# Mutating a minibinder against ribonuclease 3

The target is ribonuclease 3 from Cyanobacteriota.

Target sequence: MIHPLNIKLLEAKQAIAISGFSRDDLLSLALTDLSTLQLPLVSEQERQTIVLQYRRLAFLGDRLLDAILADYLFTTHPELTNQDLDAWRQDVTCRESLTRFAVQLGLPGFCSSWNRPNRKPPEEEPGVYGEMFEALVAVIYLDGNRSFERVYRWVCDRFIQDAVELFEEAHESDEDFDGTITTRDYLDMIGLDGFSNYGWAPGDDDD

Starting binder and first template: FGNYKKLLRFFFIPLTPEEKEAVLELFDEAEAELEAEYKELLANAKSNADKYRIFKEYKFARAEVRLYKRVFKRRFFQ

Structure prediction before any mutation:
């Protein structure tokens, strides 16, 4: 497996904190910043092979995250409709949310591109770090011999519970709102669809 | 309401124990700055729709700052 310069594999293994983790080859691939793969470091054929392998990991991880979130919400939020579940899924597994998970782990600091003076902050590159998080999920799944339970626990205990709580806290009724209308009045004015999470905007015309 | 995101770099760089403590205080200061910005924006808002939009944006930012502080404590202080 190819190891780009300056991947901090030991620190990454410490951050993911999985006892008995052994697939260093896959972890190194998932931590690869594809923008660093250029001549003369690798040939074009080598680059295309690495990109293919990375994209396949991210594809698998994306599907696993959907299943993990669906499983989690099915159990913890039995009153949600399938439309509500899909709206929650979109919020929690969007590129911005996955980038938040990557930041929480410290992933940007483990790859070579973070140390460059020209590198954008992680929140400005959700396509990079969100995809890296997806690839990492696949790596944990494969390292566990395709154990869904192992990767489900790791993702939910570290990230999904916090993410759901974030969106719930952000959308709770707030008696501290001291405007001239109640939250109930405003929700009635804009036609909020029950307790679905954020996916709507307030109207401009409540004056 | 995004100034607290500059603190996210502290998840990626080596920190001494003293620097870790300082980062927790920076998160507290960031939350206080959010509240001050919220109050100023609310006082200058032109309509109730603007007030409600400002309120919702503040609530999300506050929740996110609090989440990042909790995660930082969990990761670096056990």
């Amino acid at each position: 497996m190819i190891h780009p310069l300056n991947i901090k594999l030991l620190e990454a293994k410490q951050a993911i904190a999985i006892s008995g983790f052994s697939r260093d080859d896959l972890l190194s691939l998932a931590l690869t910043d594809l923008s660093t793969l250029q001549l003369p470091l690798v040939s074009e054929q080598e680059r295309q092979t690495i990109v293919l392998q990375y994209r396949r990991l991210a594809f698998l991880g994306d599907r696993l995250l959907d299943a993990i979130l669906a499983d989690y919400l099915f159990t913890t939020h039995p009153e949600l409709t399938n439309q509500d579940l899909d709206a929650w899924r979109q919020d929690v597994t969007c590129r911005e949310s996955l980038t938040r998970f990557a930041v929480q782990l410290g992933l940007p600091g483990f790859c070579s591109s973070w140390n460059r003076p020209n590198r954008k902050p992680p929140e400005e590159e959700p396509g990079v770090y969100g995809e890296m998080f997806e690839a990492l999920v696949a790596v944990i799944y494969l390292d566990g011999n395709r154990s869904f339970e192992r990767v489900y626990r790791w993702v939910c205990d570290r990230f999904i519970q916090d993410a759901v709580e974030l969106f719930e806290e952000a959308h709770e009724s707030d008696e501290d709102f001291d405007g001239t209308i109640t939250t109930r009045d405003y929700l009635d004015m804009i036609g909020l669809d029950g307790f679905s999470n954020y996916g709507w905007a307030p109207g401009d015309d409540d004056d | 309401f995004g100034n607290y995101k500059k603190l996210l770099r502290f998840f990626f760089i080596p920190l001494t124990p003293e620097e870790k403590e300082a980062v927790l205080e920076l998160f507290d200061e960031a939350e206080a700055e959010l509240e001050a910005e919220y109050k100023e924006l609310l006082a200058n808002a032109k309509s109730n729709a603007d007030k409600y939009r400002i309120f919702k944006e503040y609530k999300f930012a506050r929740a996110e700052v609090r989440l990042y502080k909790r995660v930082f404590k969990r990761r670096f202080f056990q």

All structures and binding effects described here are predicted by computation, and none is measured.

## Trial 1: L67K

Q: What happens when lysine replaces L67 in the binder's third helix?

A: The design ranks far lower. L67 lies against target D162 and L166, whereas the lysine variant has no reliably modelled binding position. Burying a charge beside L166 probably costs more than pairing with D162 could repay. The template keeps leucine.

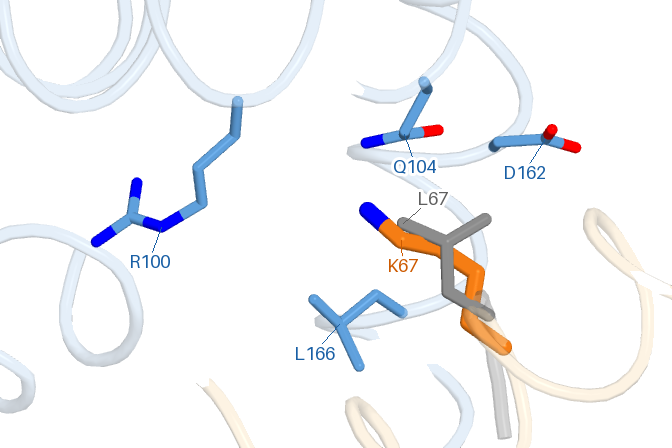
L67K, with the old side chain gray, the new one orange, and target R100, Q104, D162 and L166 blue. Dashes in these pictures mark polar contacts in a single prediction; the discussion ignores those that don't recur across predictions.

## Trial 2: N48Y

Q: How does a tyrosine fare in place of N48, early in helix 3?

A: The ranking is about the same. Asparagine only grazes target T180, while tyrosine reaches F177, I181, D185 and M189. Added contact need not improve a design, and the template stays.

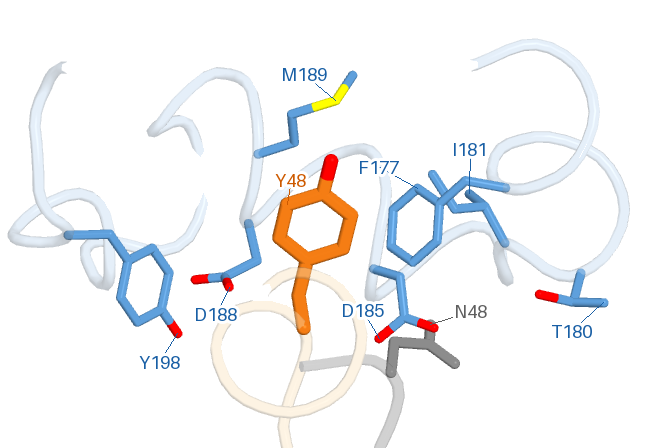
N48Y near target F177, T180, I181, D185 and M189.

## Trial 3: A49E

Q: What about glutamate at the next position?

A: The predicted effect is neutral. Alanine has no lasting target contact and glutamate merely brushes target M189, so the charge seems to find little to do. Alanine remains.

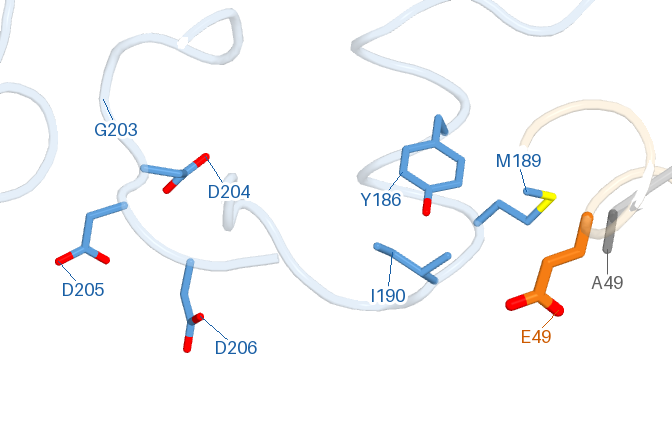
A49E near target Y186, M189 and I190.

## Trial 4: L26E

Q: In helix 2, what comes of exchanging L26 for glutamate?

A: The design ranks higher and becomes the template. Neither residue steadily touches the target, so contacts do not explain the gain. Glutamate may simply suit the binder's own surface better.

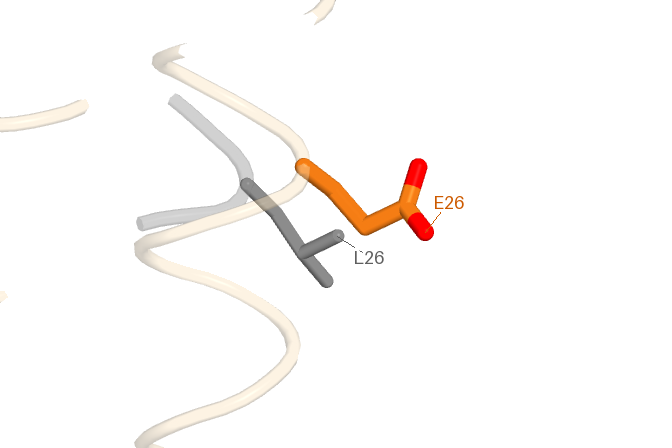
L26E, with no target residue close enough to draw.

## Trial 5: F12Y

Q: What does adding a hydroxyl to F12 in helix 1 do?

A: The design is predicted to bind better. Both rings meet target G106, P108 and P122, but tyrosine touches V103 where the template's phenylalanine touches G109. The binder shifts, bringing its E64 against target L166, while its K5 leaves target E123 and its R66 loses a salt bridge to target E169. The gain may come from this overall reseating. Y12 joins E26 in the template.

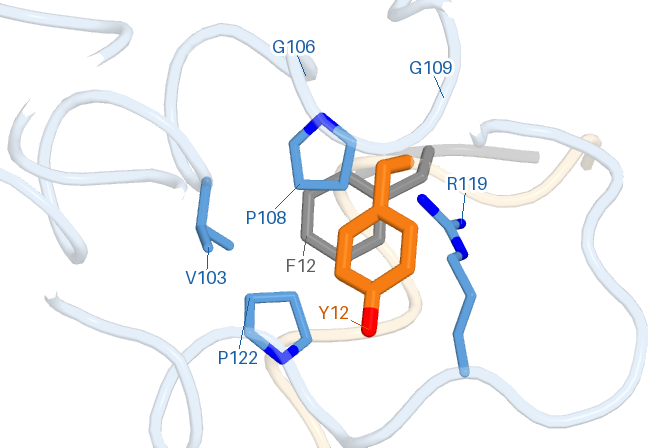
F12Y among target V103, G106, P108, G109 and P122.

## Trial 6: R74P

Q: How does helix 3 respond to proline in place of R74?

A: The modelled interaction gets weaker. Arginine's salt bridge to target D162 disappears, and proline makes no steady contact. The binder moves and its R70 takes over D162, but its R75 loses a hydrogen bond to the target's L105 backbone. Proline probably also disturbs the helix. R74 stays.

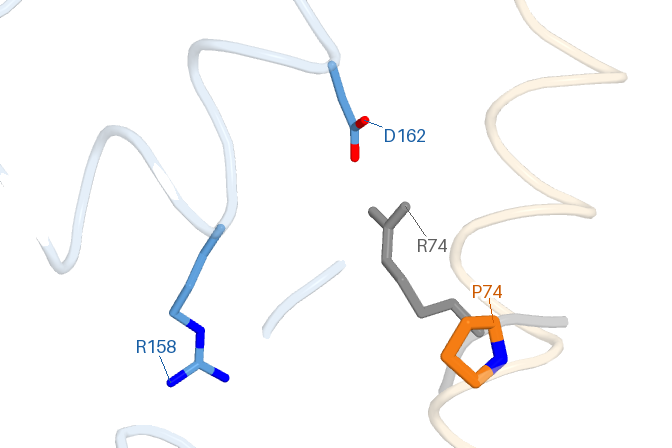
R74P beside target R158 and D162.

## Trial 7: L42M

Q: And if methionine replaces L42 in helix 2?

A: The ranking hardly changes, although the binder shifts. Neither hydrophobic side chain holds a target contact, and the template keeps leucine.

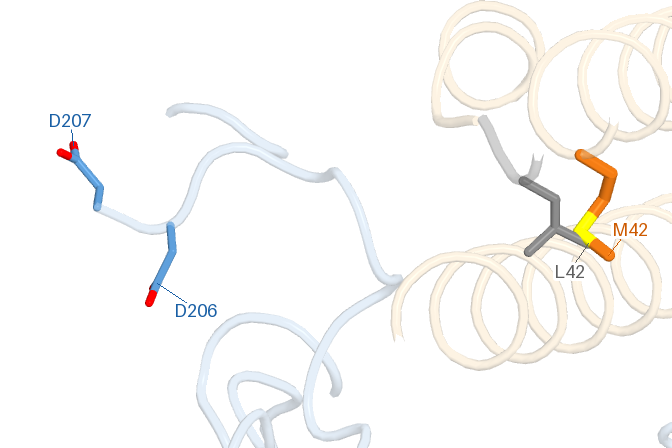
L42M with target D206 and D207.

## Trial 8: Y12M

Q: What follows when the binder's Y12 becomes a flexible methionine?

A: The design ranks worse. Methionine retains target P108 and P122 but gives up V103 and G106, and binder E64 leaves target L166. A flat ring probably covers this patch better than a slender chain. Y12 is kept.

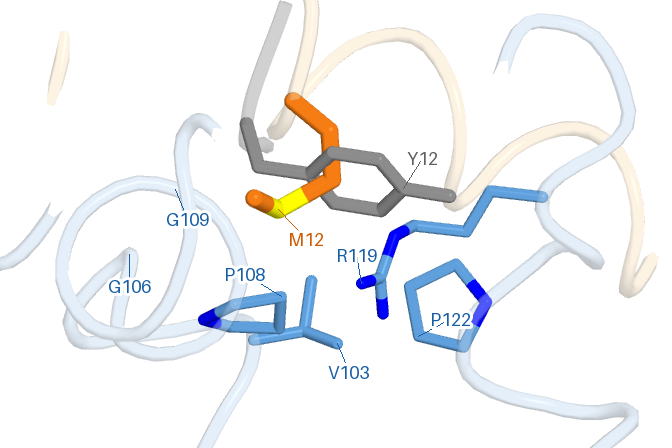
Y12M among target V103, G106, P108 and P122.

## Trial 9: A43L

Q: What is the effect of enlarging A43 to leucine in helix 2?

A: Predicted binding is essentially unchanged. Neither residue engages the target consistently, which may be why the extra bulk matters so little. The template stands.

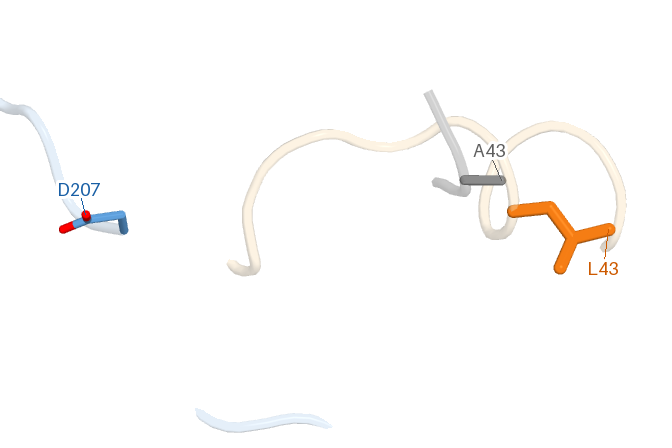
A43L with target D207.

## Trial 10: F11P

Q: How does proline fare in place of F11 in helix 1?

A: The predicted effect is strongly negative. Phenylalanine rests on target V103 and Q104, while proline scarcely reaches V103. As the binder shifts, its L8, Y12 and E64 lose target V103, P122 and L166, respectively, and new contacts with target E123, D185 and R100 fail to compensate. Both the missing ring and a distorted helix may contribute. F11 stays.

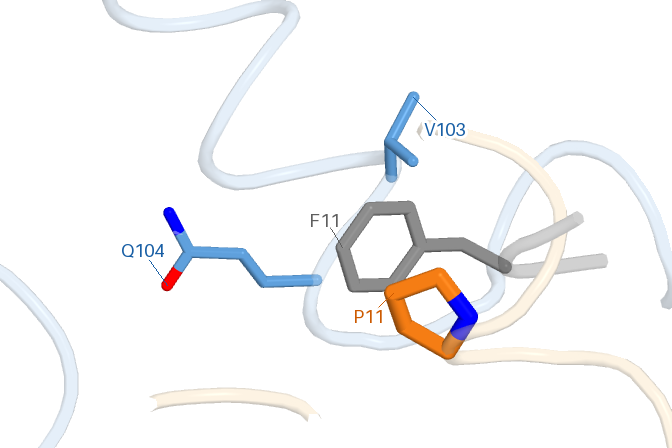
F11P beside target V103 and Q104.

## Trial 11: Y12H

Q: What if a different ring, histidine, occupies binder position 12?

A: It ranks lower than the template. Histidine touches target G106, P108 and G109 but misses V103 and P122, and binder E64 again leaves target L166. A smaller, more polar ring seems less suited to these nonpolar partners, and tyrosine remains.

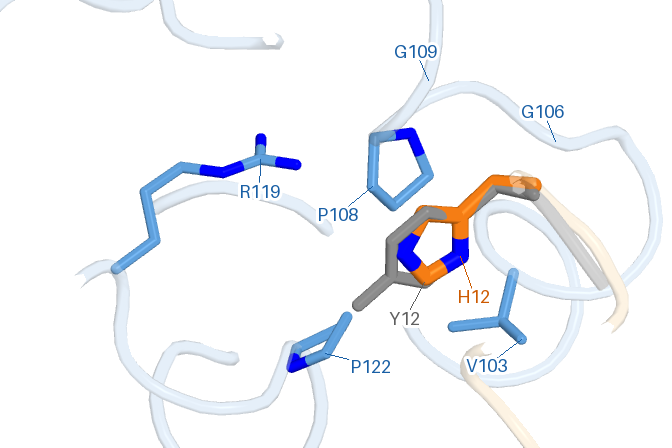
Y12H among target V103, G106, P108, G109 and P122.

## Trial 12: F11V

Q: What happens when binder F11 becomes valine, another hydrophobic residue?

A: The design is predicted to bind far worse. Valine keeps target V103 but loses Q104. The shifted binder regains its R66 salt bridge to target E169, yet its L8 and E64 leave target V103 and L166, and its R75 loses a hydrogen bond to the target's Q104 backbone. Hydrophobicity without the ring's reach appears insufficient. The template keeps F11.

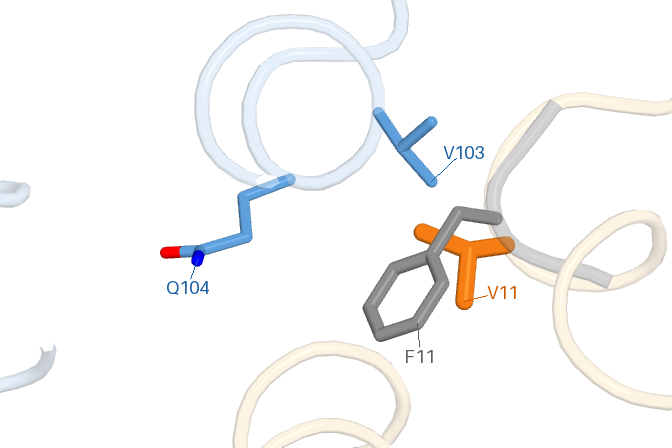
F11V beside target V103 and Q104.

## Trial 13: Y12N

Q: How does asparagine compare with tyrosine at binder position 12?

A: The modelled interaction gets much weaker. Of tyrosine's target partners, only P108 remains. Binder Y52 loses its hydrogen bond to target D174 and binder E64 leaves target L166, though binder K5 regains target E123. A short polar amide probably covers too little of this patch. Y12 stays.

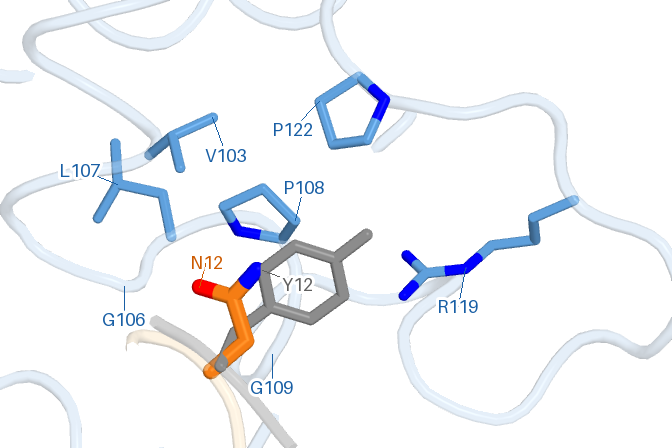
Y12N among target V103, G106, L107, P108 and P122.

## Trial 14: F11K

Q: What does a long lysine side chain do in place of binder F11?

A: The design ranks far worse. Where phenylalanine sits on target V103 and Q104, lysine yields no dependable model of the complex. Its charge is probably unwelcome beside V103 and, like proline and valine, it offers no aromatic face. The template is unchanged.

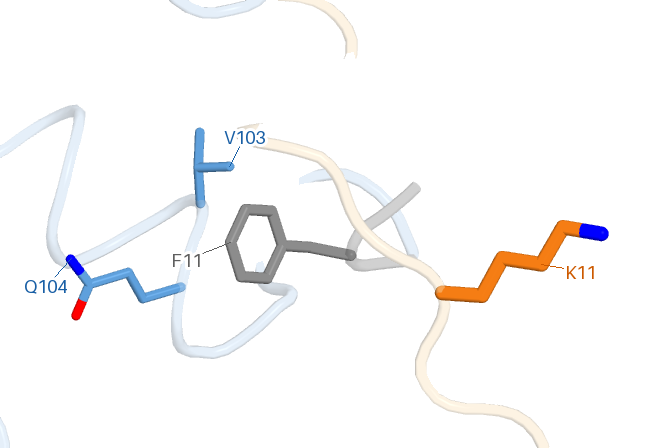
F11K beside target V103 and Q104.

## Trial 15: A63R

Q: Midway along helix 3, what comes of turning A63 into arginine?

A: The predicted effect is negative. Alanine nestles against target E169, and arginine forms a salt bridge with it. The binder shifts, however, and its F60 loses target A170, even as its A49 reaches target D185 and its R70 pairs with target D162. A small residue may allow a fit worth more than the added salt bridges. Alanine is retained.

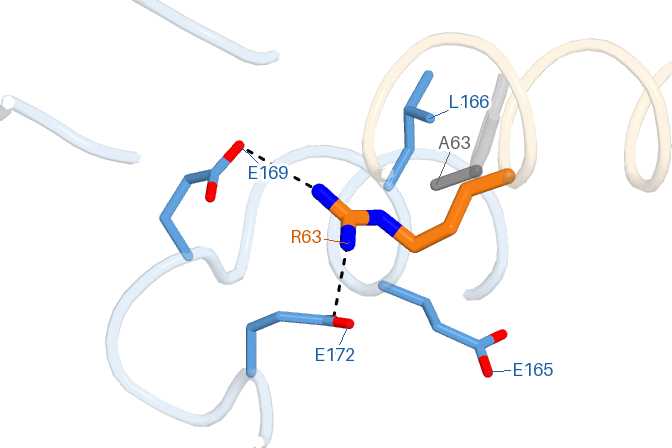
A63R near target E165, L166, E169 and E172.

## Trial 16: Y52W

Q: What if Y52 in helix 3 grows into tryptophan?

A: The design ranks about level with the template. Tyrosine touches target D174 and M189 and hydrogen-bonds to D174. With the binder shifted, tryptophan loses that bond but adds target F177, I181 and P202. Gain and loss may cancel, and Y52 stays.

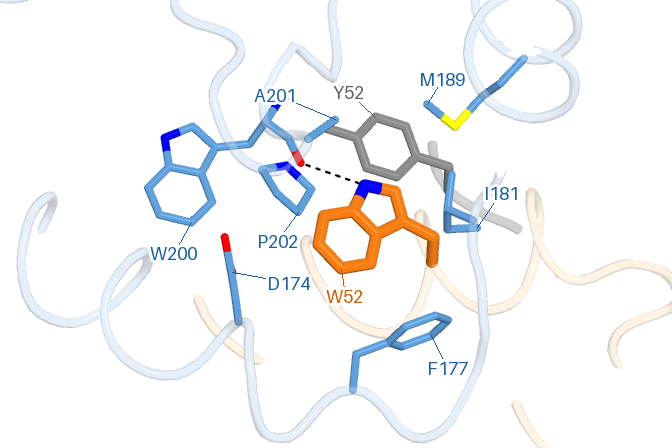
Y52W among target D174, F177, I181, M189 and P202.

## Trial 17: P14S

Q: What happens when serine replaces P14 in the loop after helix 1?

A: The modelled interaction gets stronger, and S14 enters the template. Neither residue has a steady target contact, but binder A49 now meets target M189 and binder R66 recovers its salt bridge to target E169. A less constrained loop may let the helices settle more favorably.

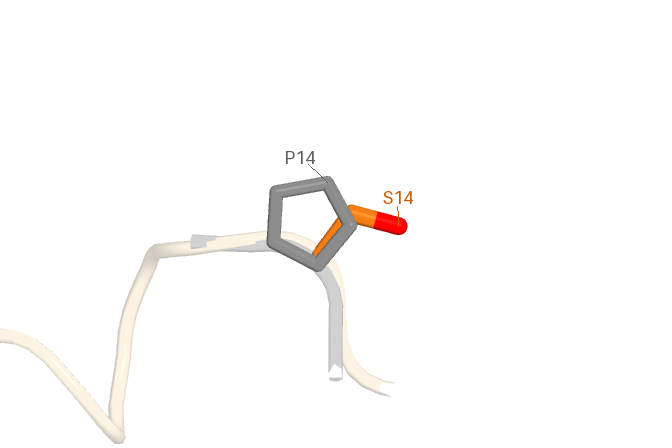
P14S, with no target residue close enough to draw.

## The resulting design

The best design carries L26E, F12Y and P14S. It ranks far higher than the start, and its interface is predicted with confidence.

Final sequence: FGNYKKLLRFFYISLTPEEKEAVLEEFDEAEAELEAEYKELLANAKSNADKYRIFKEYKFARAEVRLYKRVFKRRFFQ

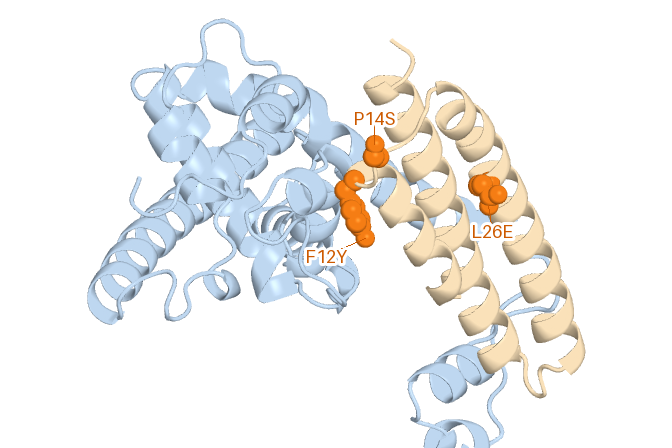
The whole final complex, with the target pale blue, the binder pale orange, and the side chains from L26E, F12Y and P14S as orange spheres.

## What this target wants from a binder

On helix 1, the predictions favor neighboring aromatic residues: phenylalanine at 11 against target V103 and Q104, and tyrosine at 12 across target V103, G106, P108 and P122. Binder L8 adds further cover for V103.

On helix 3, they favor leucine at 67 against target D162 and L166, a small residue at 63 beside target E169, and arginine at 74 to pair with D162. The model also places binder Y52 and F55 on target F177, and binder F60 on target L166, F167 and A170. Binder K56, E64 and R66 form salt bridges with target D174, R100 and E169, respectively. Of these additional positions only 52 is tested, and tryptophan serves about equally well there.

Away from the interface, the predictions favor glutamate at 26 and serine at 14. They disfavor lysine at 11 or 67, smaller or nonaromatic replacements at 11 and 12, proline at helical positions 11 and 74, and arginine at 63, even though it gains a salt bridge.